Q: The target is peroxiredoxin from Candidatus Nanohaloarchaea: MVEVGEKAPFFSEMKVGGESDEFVLERKLDFGPVVLAFFPAAFSSPCEEEFDKLKNLSKSLSRSQGHVVGVSADSPFCLEKFREDKEVDFDLVSDMGGRVSSSYGVKVDIPELGLYGVSNRSVFVLDAEGNVIFKWAAENPAEQPDMDRVRKEVKSLSR

The starting minibinder is: HSRYYRARELLAIVQEKGKYKNPQQKKIAQVIQKQLDEAAQKGDKDNDDFFDSIIEDLEEILQ

Backbone model:
Amino acid sequence: MVEVGEKAPFFSEMKVGGESDEFVLERKLDFGPVVLAFFPAAFSSPCEEEFDKLKNLSKSLSRSQGHVVGVSADSPFCLEKFREDKEVDFDLVSDMGGRVSSSYGVKVDIPELGLYGVSNRSVFVLDAEGNVIFKWAAENPAEQPDMDRVRKEVKSLSR
Amino acid sequence: HSRYYRARELLAIVQEKGKYKNPQQKKIAQVIQKQLDEAAQKGDKDNDDFFDSIIEDLEEILQ
């Protein structure tokens, strides 16, 4: 698993959101800190609940020049529908095959849900230079990140 | 709903006084204005956690 104080693995993948189909982490960091939110599967109840909180976080972070980016192994087609249905206002990255989740050390199997090679629910806060300043990973499928803590970590970067 | 109106009240005080410590605080207040306007247009005045984050930022400007 990527550790606090390390450079985050950079990546380019297909995304949904905005004008471009391509997400390039290094380019996104040019606009400020990034919160990478890994999640197991779109349309699952825990992920829908998390996304209500992530939407609020995204709006709060705009006041701190921060950006939320969601990452899952779902196809771009699935993520597009999910983004539309949940009215998500931030980028969703399709990590099919799990290259990004593997590089971050968050690729897992959740057999009780029939999910294999998915992203464990986790959060990485990256500063504008790509350093990991905060991380969190769920220890069970129902666990949710502390969004107020994430917001405050990002806010500390613009002081 | 009560946190929404508290956020509106604090924003009005910030805008009336106009005493920002730096240009970024003025930008933050402008973003907050837009966010509160959007919440009102959508009828979403019960999003307490979101409005608490706004109140916190406005109180920091007023310190």
């Amino acid at each position: 698993m990527v550790e606090v104080g390390e450079k985050a693995p950079f990546f380019s993948e297909m995304k949904v959101g905005g004008e471009s189909d391509e997400f390039v982490l290094e380019r996104k960091l040019d606009f400020g800190p990034v919160v990478l939110a890994f999640f197991p599967a779109a349309f699952s109840s825990p992920c829908e609940e998390e996304f209500d909180k992530l939407k609020n976080l995204s709006k709060s972070l705009s006041r701190s020049q921060g950006h939320v980016v969601g990452v899952s192994a779902d196809s771009p087609f699935c993520l597009e529908k999910f983004r539309e249905d949940k009215e998500v206002d931030f980028d969703l990255v399709s990590d099919m095959g799990g290259r990004v989740s593997s590089s971050y050390g968050v690729k897992v199997d959740i057999p009780e849900l029939g999910l294999y090679g998915v992203s464990n629910r986790s959060v990485f806060v990256l500063d504008a230079e790509g350093n990991v300043i905060f991380k969190w990973a769920a220890e069970n499928p129902a666990e949710q990140p502390d969004m107020d803590r994430v917001r405050k970590e990002v806010k500390s970067l613009s002081r | 709903h009560s946190r929404y109106y508290r956020a509106r009240e604090l924003l009005a005080i910030v805008q009336e006084k106009g005493k920002y410590k730096n240009p970024q605080q003025k930008k933050i207040a402008q973003v907050i204005q837009k966010q509160l306007d959007e919440a009102a247009q959508k009828g979403d005045k019960d999003n307490d956690d979101f409005f608490d984050s706004i109140i916190e930022d406005l109180e920091e400007i007023l310190q």

All structures and binding effects here are computed predictions, not measurements.

What consequence do the binder substitutions V31L, D49E, F50Y and S53A have for binding?

A: Predicted binding becomes much stronger, making this mutant the running best. On binder helix 3, Phe50 rests against target Lys59, while Tyr50 also reaches target Asn56. Ala53 gives up serine's hydrogen bonds to target Ser60 and Arg63 but stays against target Arg151. Glu49 brushes target Asp148, whereas Asp49 has no stable partner. On helix 2, Leu31 keeps valine's contact with target Arg63. Broader packing may outweigh the lost bonds, though no substitution is isolated.

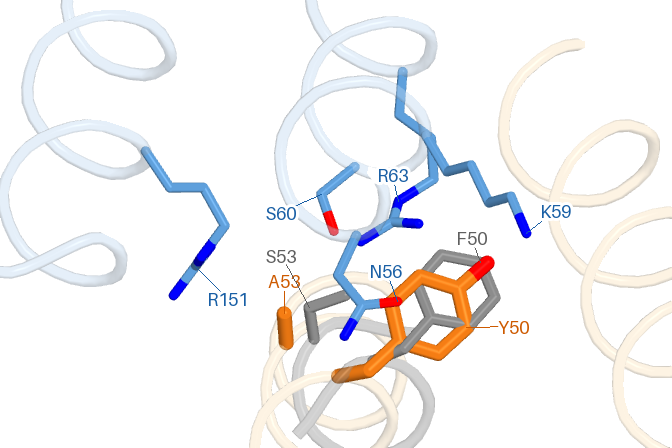
S53A and F50Y near target Asn56, Lys59, Ser60, Arg63 and Arg151, with old side chains gray, new ones orange and target residues blue. In every panel, a dashed line is a polar contact in that particular model; the discussion ignores those that don't recur across predictions.

Q: What do I28L, Q35E, I54R and E56D do to predicted affinity?

A: They lower predicted affinity sharply and are dropped. In the running best, Ile28 lies against target Arg63 and Ile54 grazes it. Gln35 hydrogen-bonds to the target's Ser62, Arg63 and Lys59 backbone, and Glu56 pairs with target Arg151. The mutant cannot be placed reliably, so any cause is inferred: Arg54 may repel target Arg63, and Glu35 lacks the amide that can donate to a backbone carbonyl.

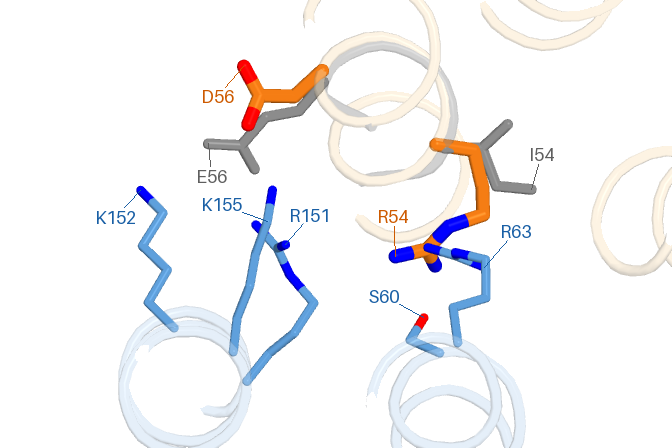
E56D and I54R, overlaid on the earlier pose near target Arg63, Arg151 and Lys155.

Q: Is the L31F, E49P, Y50R, A53L mutant predicted to bind less well than the running best?

A: Yes, far weaker binding is predicted, with no dependable bound arrangement, so the running best stands. Proline at 49 may disturb helix 3, Arg50 puts a positive charge where tyrosine meets target Lys59, and Leu53 may be too bulky for alanine's place against target Arg151.

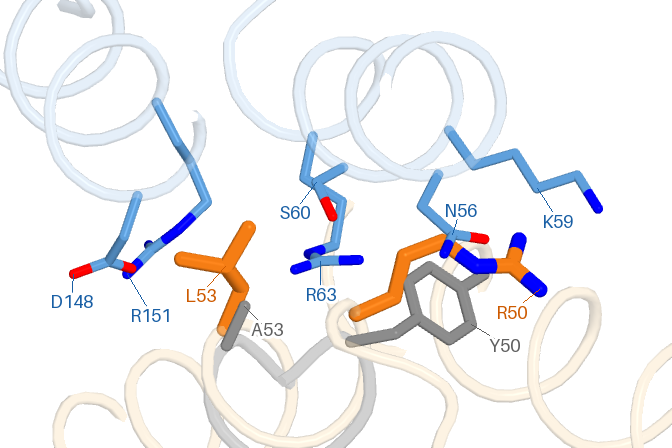
Y50R and A53L, overlaid on the earlier pose near target Asn56, Lys59 and Arg151.

Q: What consequence do K19N, L31D, Q35D and Y50F have?

A: Predicted binding becomes much weaker, and none is kept. The new contacts are uncertain. Binder loop residue Lys19 has no regular partner to lose, but Leu31 and Gln35 both engage target Arg63. Aspartate complements that arginine's charge, yet probably replaces neither leucine's nonpolar surface nor glutamine's reach. Phe50 also removes the hydroxyl from the ring beside target Asn56 and Lys59.

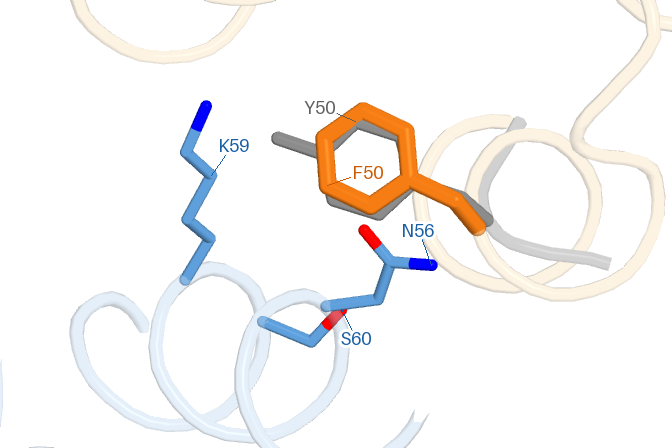
Y50F with target Asn56, Lys59 and Ser60.

Q: What do L31V, N47D, E49D and Y50F do to modelled affinity?

A: They greatly lower modelled affinity and are discarded. Three restore starting residues, presumably undoing some packing. N47D changes the binder loop asparagine that hydrogen-bonds to target Asn56 into a side chain that can only accept such bonds. Either could matter, but the binder's position is too uncertain to tell.

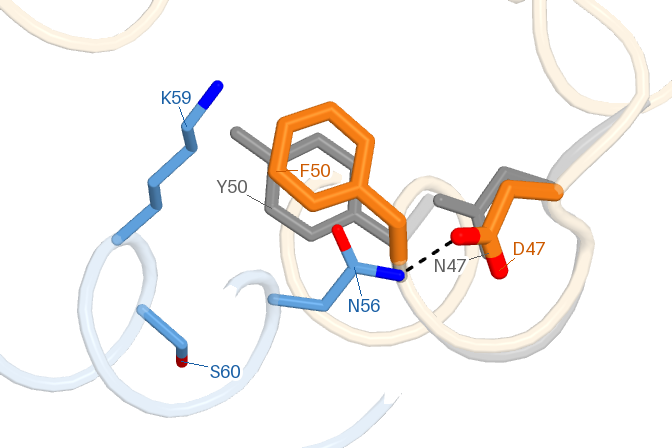
Y50F and N47D with target Asn56, Lys59 and Ser60.

Q: Is weaker binding predicted for L31D, N47D, E49V and Y50F?

A: Yes, much weaker binding is predicted, and the running best stays. No credible complex emerges. Charges replace Leu31 against target Arg63 and Asn47 beside target Asn56, and may be costly to shield from water. Valine, replacing the glutamate near target Asp148, is also less suited to a helix.

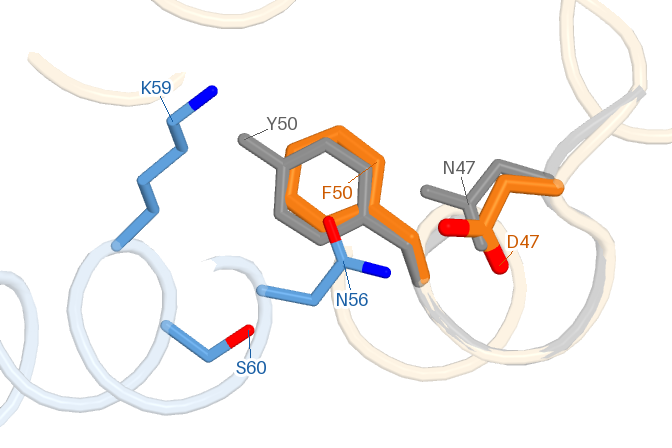
Y50F and N47D, overlaid on the earlier pose near target Asn56, Lys59 and Ser60.

Q: How do Q24D, L31P, E49A and Y50H affect binding?

A: Predicted binding becomes far weaker, so they are left behind. Binder Gln24 only skims target Arg63 and Gln65, and Glu49 likewise has little contact to lose. Although the docking is unresolved, likelier causes are proline distorting helix 2 where Leu31 meets target Arg63, and histidine covering less of target Asn56 and Lys59 than tyrosine does.

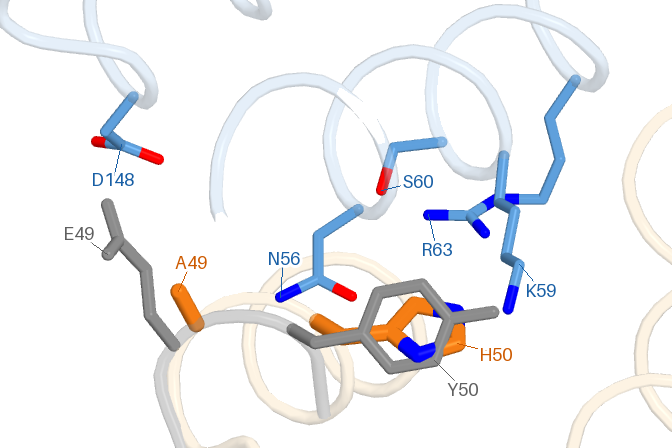
Y50H and E49A, overlaid on the earlier pose near target Asn56, Lys59 and Asp148.

Q: What do N47I, A53V, I54V and E56G do to computed affinity?

A: They lower computed affinity steeply and are not retained. The fit is uncertain, but Ile47 cannot make asparagine's hydrogen bond to target Asn56, nor Gly56 glutamate's salt bridge to target Arg151. A glycine and two beta-branched valines could also loosen helix 3.

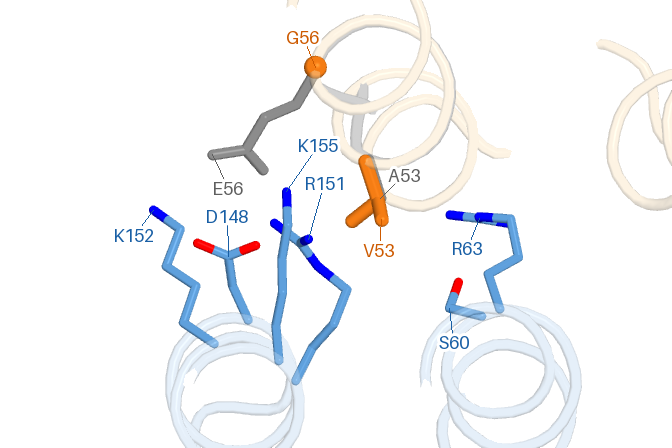
A53V and E56G, overlaid on the earlier pose near target Arg63, Arg151 and Lys155.

Q: Is the I28Y, L31E, Y50T, D57Y mutant predicted to bind less well?

A: Yes, it is predicted to bind far less well, without a settled placement, and the running best holds. Binder Asp57 forms salt bridges with target Arg63 and Lys155, which neutral tyrosine cannot replace. Tyr28 and Glu31 may upset the nonpolar packing around that arginine, and Thr50 is probably too short to span target Asn56 and Lys59.

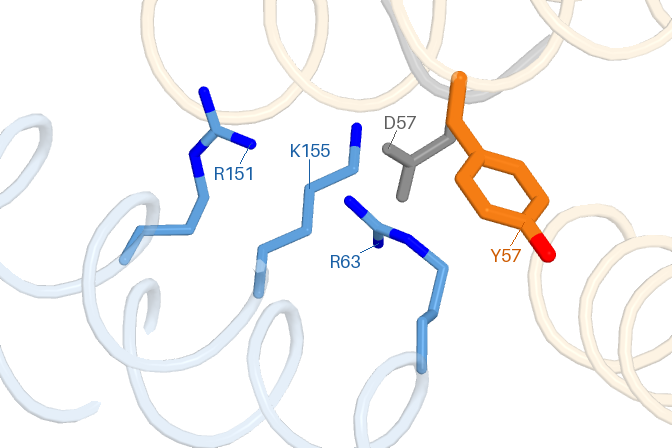
D57Y, overlaid on the earlier pose near target Arg63, Arg151 and Lys155.

Q: What consequence do S2Y, N47D, A53L and D57E have?

A: Modelled binding becomes much weaker, and they are set aside. Ser2, on binder helix 1, has no lasting contact. With no trustworthy complex, the suspects are Asp47 altering the bond to target Asn56, Leu53 crowding target Arg151, and the longer Glu57 misaligning the bridges to target Arg63 and Lys155.

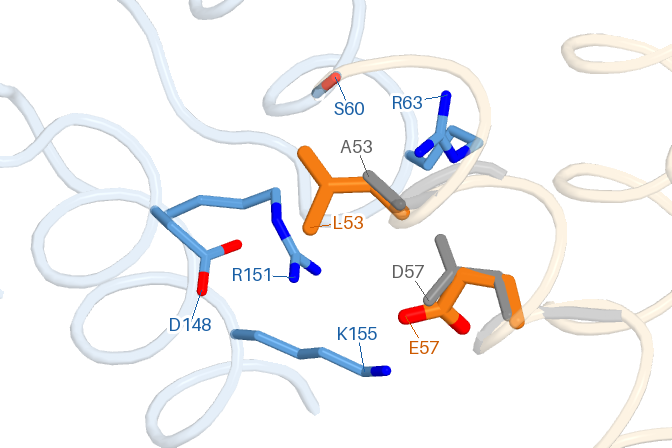
D57E and A53L, overlaid on the earlier pose near target Arg63, Arg151 and Lys155.

Q: What do Q24R, K27Q, I54M and E60D do to predicted affinity?

A: They raise predicted affinity, and this mutant becomes the running best. Where Gln24 on helix 2 makes only glancing contact, Arg24 hydrogen-bonds to the backbone of target Ser62 and Arg63 and lies against target Gln65. Its length and hydrogen-bond donors plausibly suit exposed carbonyls at the end of that target helix.

Binder position 27 still has no stable partner, Met54 grazes target Arg63 as isoleucine does, and Asp60 keeps the salt bridge to target Lys155. Elsewhere, Gln35 gains packing against target Lys59, Glu49 a hydrogen bond to target Asp148's backbone, and Glu56 a bridge to target Lys155. The credit belongs to the group.

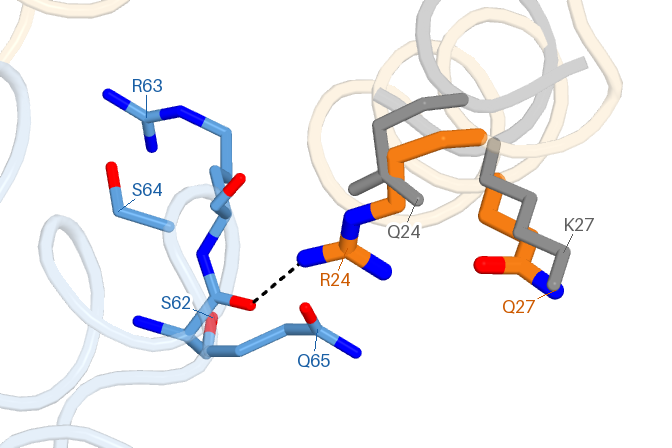
Q24R and K27Q with target Ser62, Arg63, Ser64 and Gln65.

Q: Is weaker binding predicted for L31D, Q35D, M54D and D57E?

A: Yes, much weaker binding is predicted, so none carries forward. All four binder positions touch target Arg63 in the running best, and the mutant has no reliable placement. Clustering acids around one arginine probably sacrifices Leu31's packing and Gln35's hydrogen bonds while making the acids repel each other.

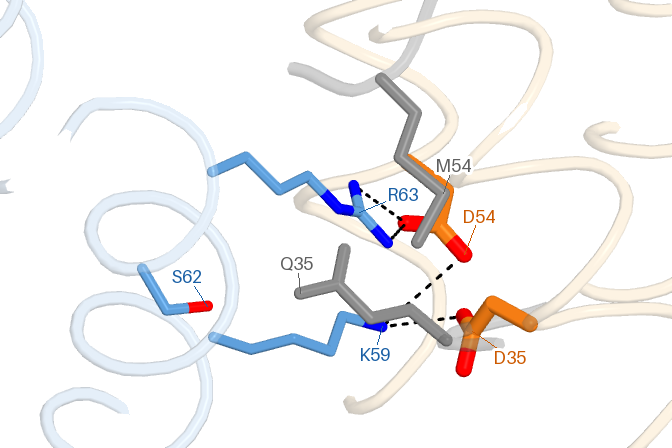
Q35D and M54D with target Lys59, Ser62 and Arg63.

Q: What follows for binding from L31A, K42Q, Y50W and A53L?

A: Predicted binding becomes far weaker, and the running best remains. On helix 2, replacing Lys42 removes a like charge near target Lys59, but also a salt bridge to target Glu87. The new geometry is unclear. Ala31 may offer target Arg63 too little surface, while Trp50 and Leu53 may overfill the spaces beside target Lys59 and Arg151.

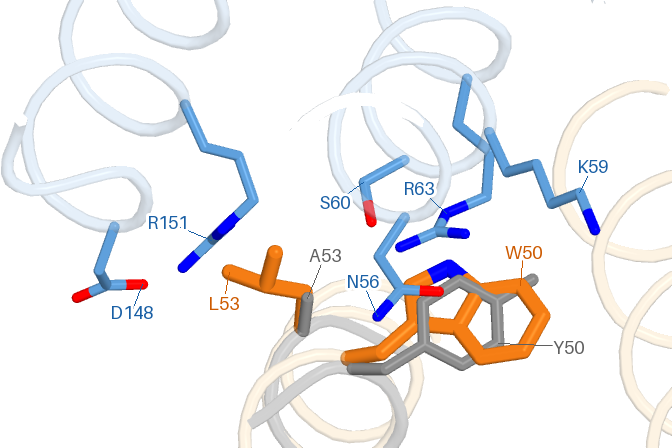
A53L and Y50W, overlaid on the earlier pose near target Asn56, Lys59 and Arg151.

Q: What do Y5D, K17T, K34D and K45Y do to computed affinity?

A: They raise computed affinity, giving a new running best. Binder positions 5 and 17 lie on helix 1, 34 on helix 2 and 45 in a loop. None consistently touches the target before or after, so contacts do not explain the gain. Losing three lysines and adding two aspartates makes the binder more negative, which might suit this largely positive site.

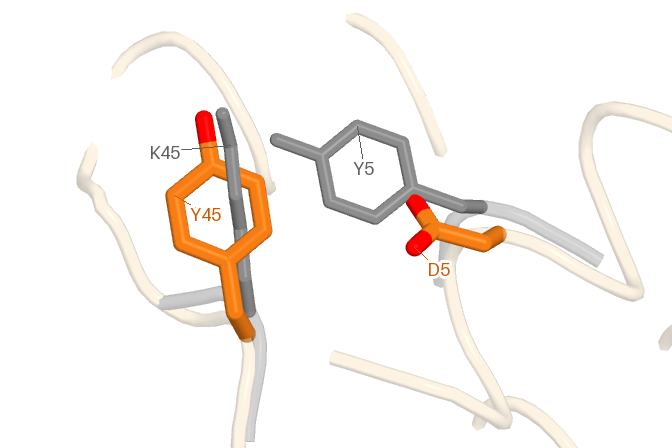
Y5D and K45Y, with no target residue near enough to draw.

Q: Is the R24E, I28F, Y50K, E56M mutant predicted to bind less well?

A: Yes, far weaker binding is predicted, and it is not adopted. Its contacts cannot be assigned, but Glu24 cannot donate arginine's hydrogen bonds to the target backbone, and Met56 cannot form salt bridges with target Arg151 and Lys155. Lys50 may also repel target Lys59, and Phe28 may crowd target Arg63.

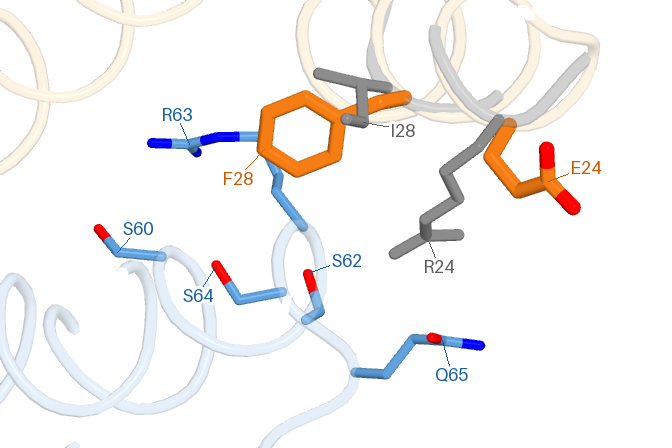
R24E and I28F, overlaid on the earlier pose near target Ser62, Arg63 and Gln65.

Q: What consequence do Q15R, L31I, Y50Q and M54I have?

A: Predicted binding becomes much weaker, leaving the running best unchanged. Position 15 on helix 1 stays without a partner, and Ile31 and Ile54 meet target Arg63 much as before. Gln50, however, only brushes target Asn56 and Lys59, where tyrosine sits against both. Gln35 also loses its packing with target Lys59, and Glu56 its bridge to target Lys155. The missing ring is a plausible cause, though not an isolated one.

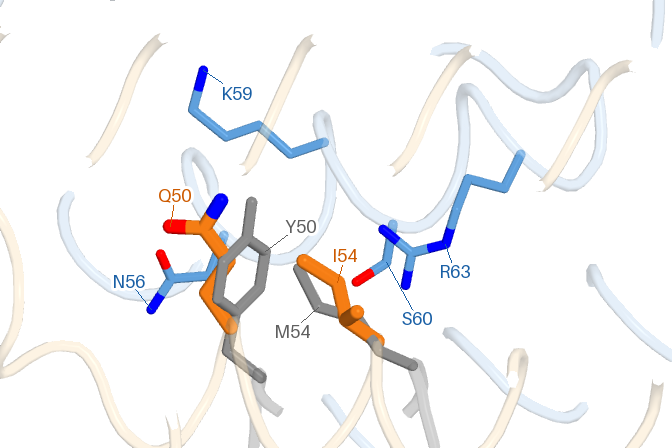
Y50Q and M54I with target Asn56, Lys59, Ser60 and Arg63.

Q: Which design is best overall?

A: The one combining V31L, D49E, F50Y and S53A with Q24R, K27Q, I54M and E60D, then Y5D, K17T, K34D and K45Y. It is predicted to bind far better than the start, with a confidently modelled interface.

Its sequence is: HSRYDRARELLAIVQETGKYKNPRQKQIAQLIQDQLDEAAQKGDYDNDEYFDAMIEDLEDILQ

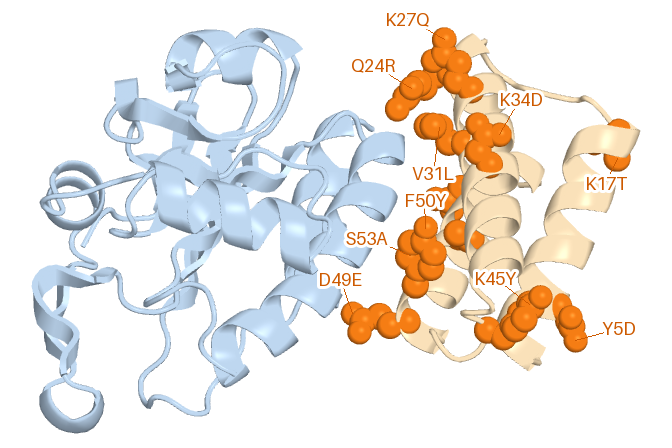
The final complex, with the target pale blue, the binder pale orange and side chains differing from the start as orange spheres.

Q: What does this target want from a binder?

A: The predictions favor aliphatic side chains around target Arg63, supplied by binder Ile28, Leu31 and Ile32, with Arg24 and Gln35 donating hydrogen bonds to the nearby target backbone. Target Asn56 and Lys59 are served by the binder's Tyr50 ring, with the Asn47 amide bonding to the former and Glu38 pairing with the latter. On helix 3, the predictions favor small Ala53 and acidic Glu56, Asp57 and Asp60 facing the target's Arg63, Arg151 and Lys155. A more negative surface elsewhere may help.

They disfavor mutants with acids at binder positions 31 or 35, bulk at 53, replacements for Asn47 or Tyr50, neutral residues at 56 or 57, or proline or glycine in the contacting helices. Because the substitutions come in groups, each single-position preference remains an inference.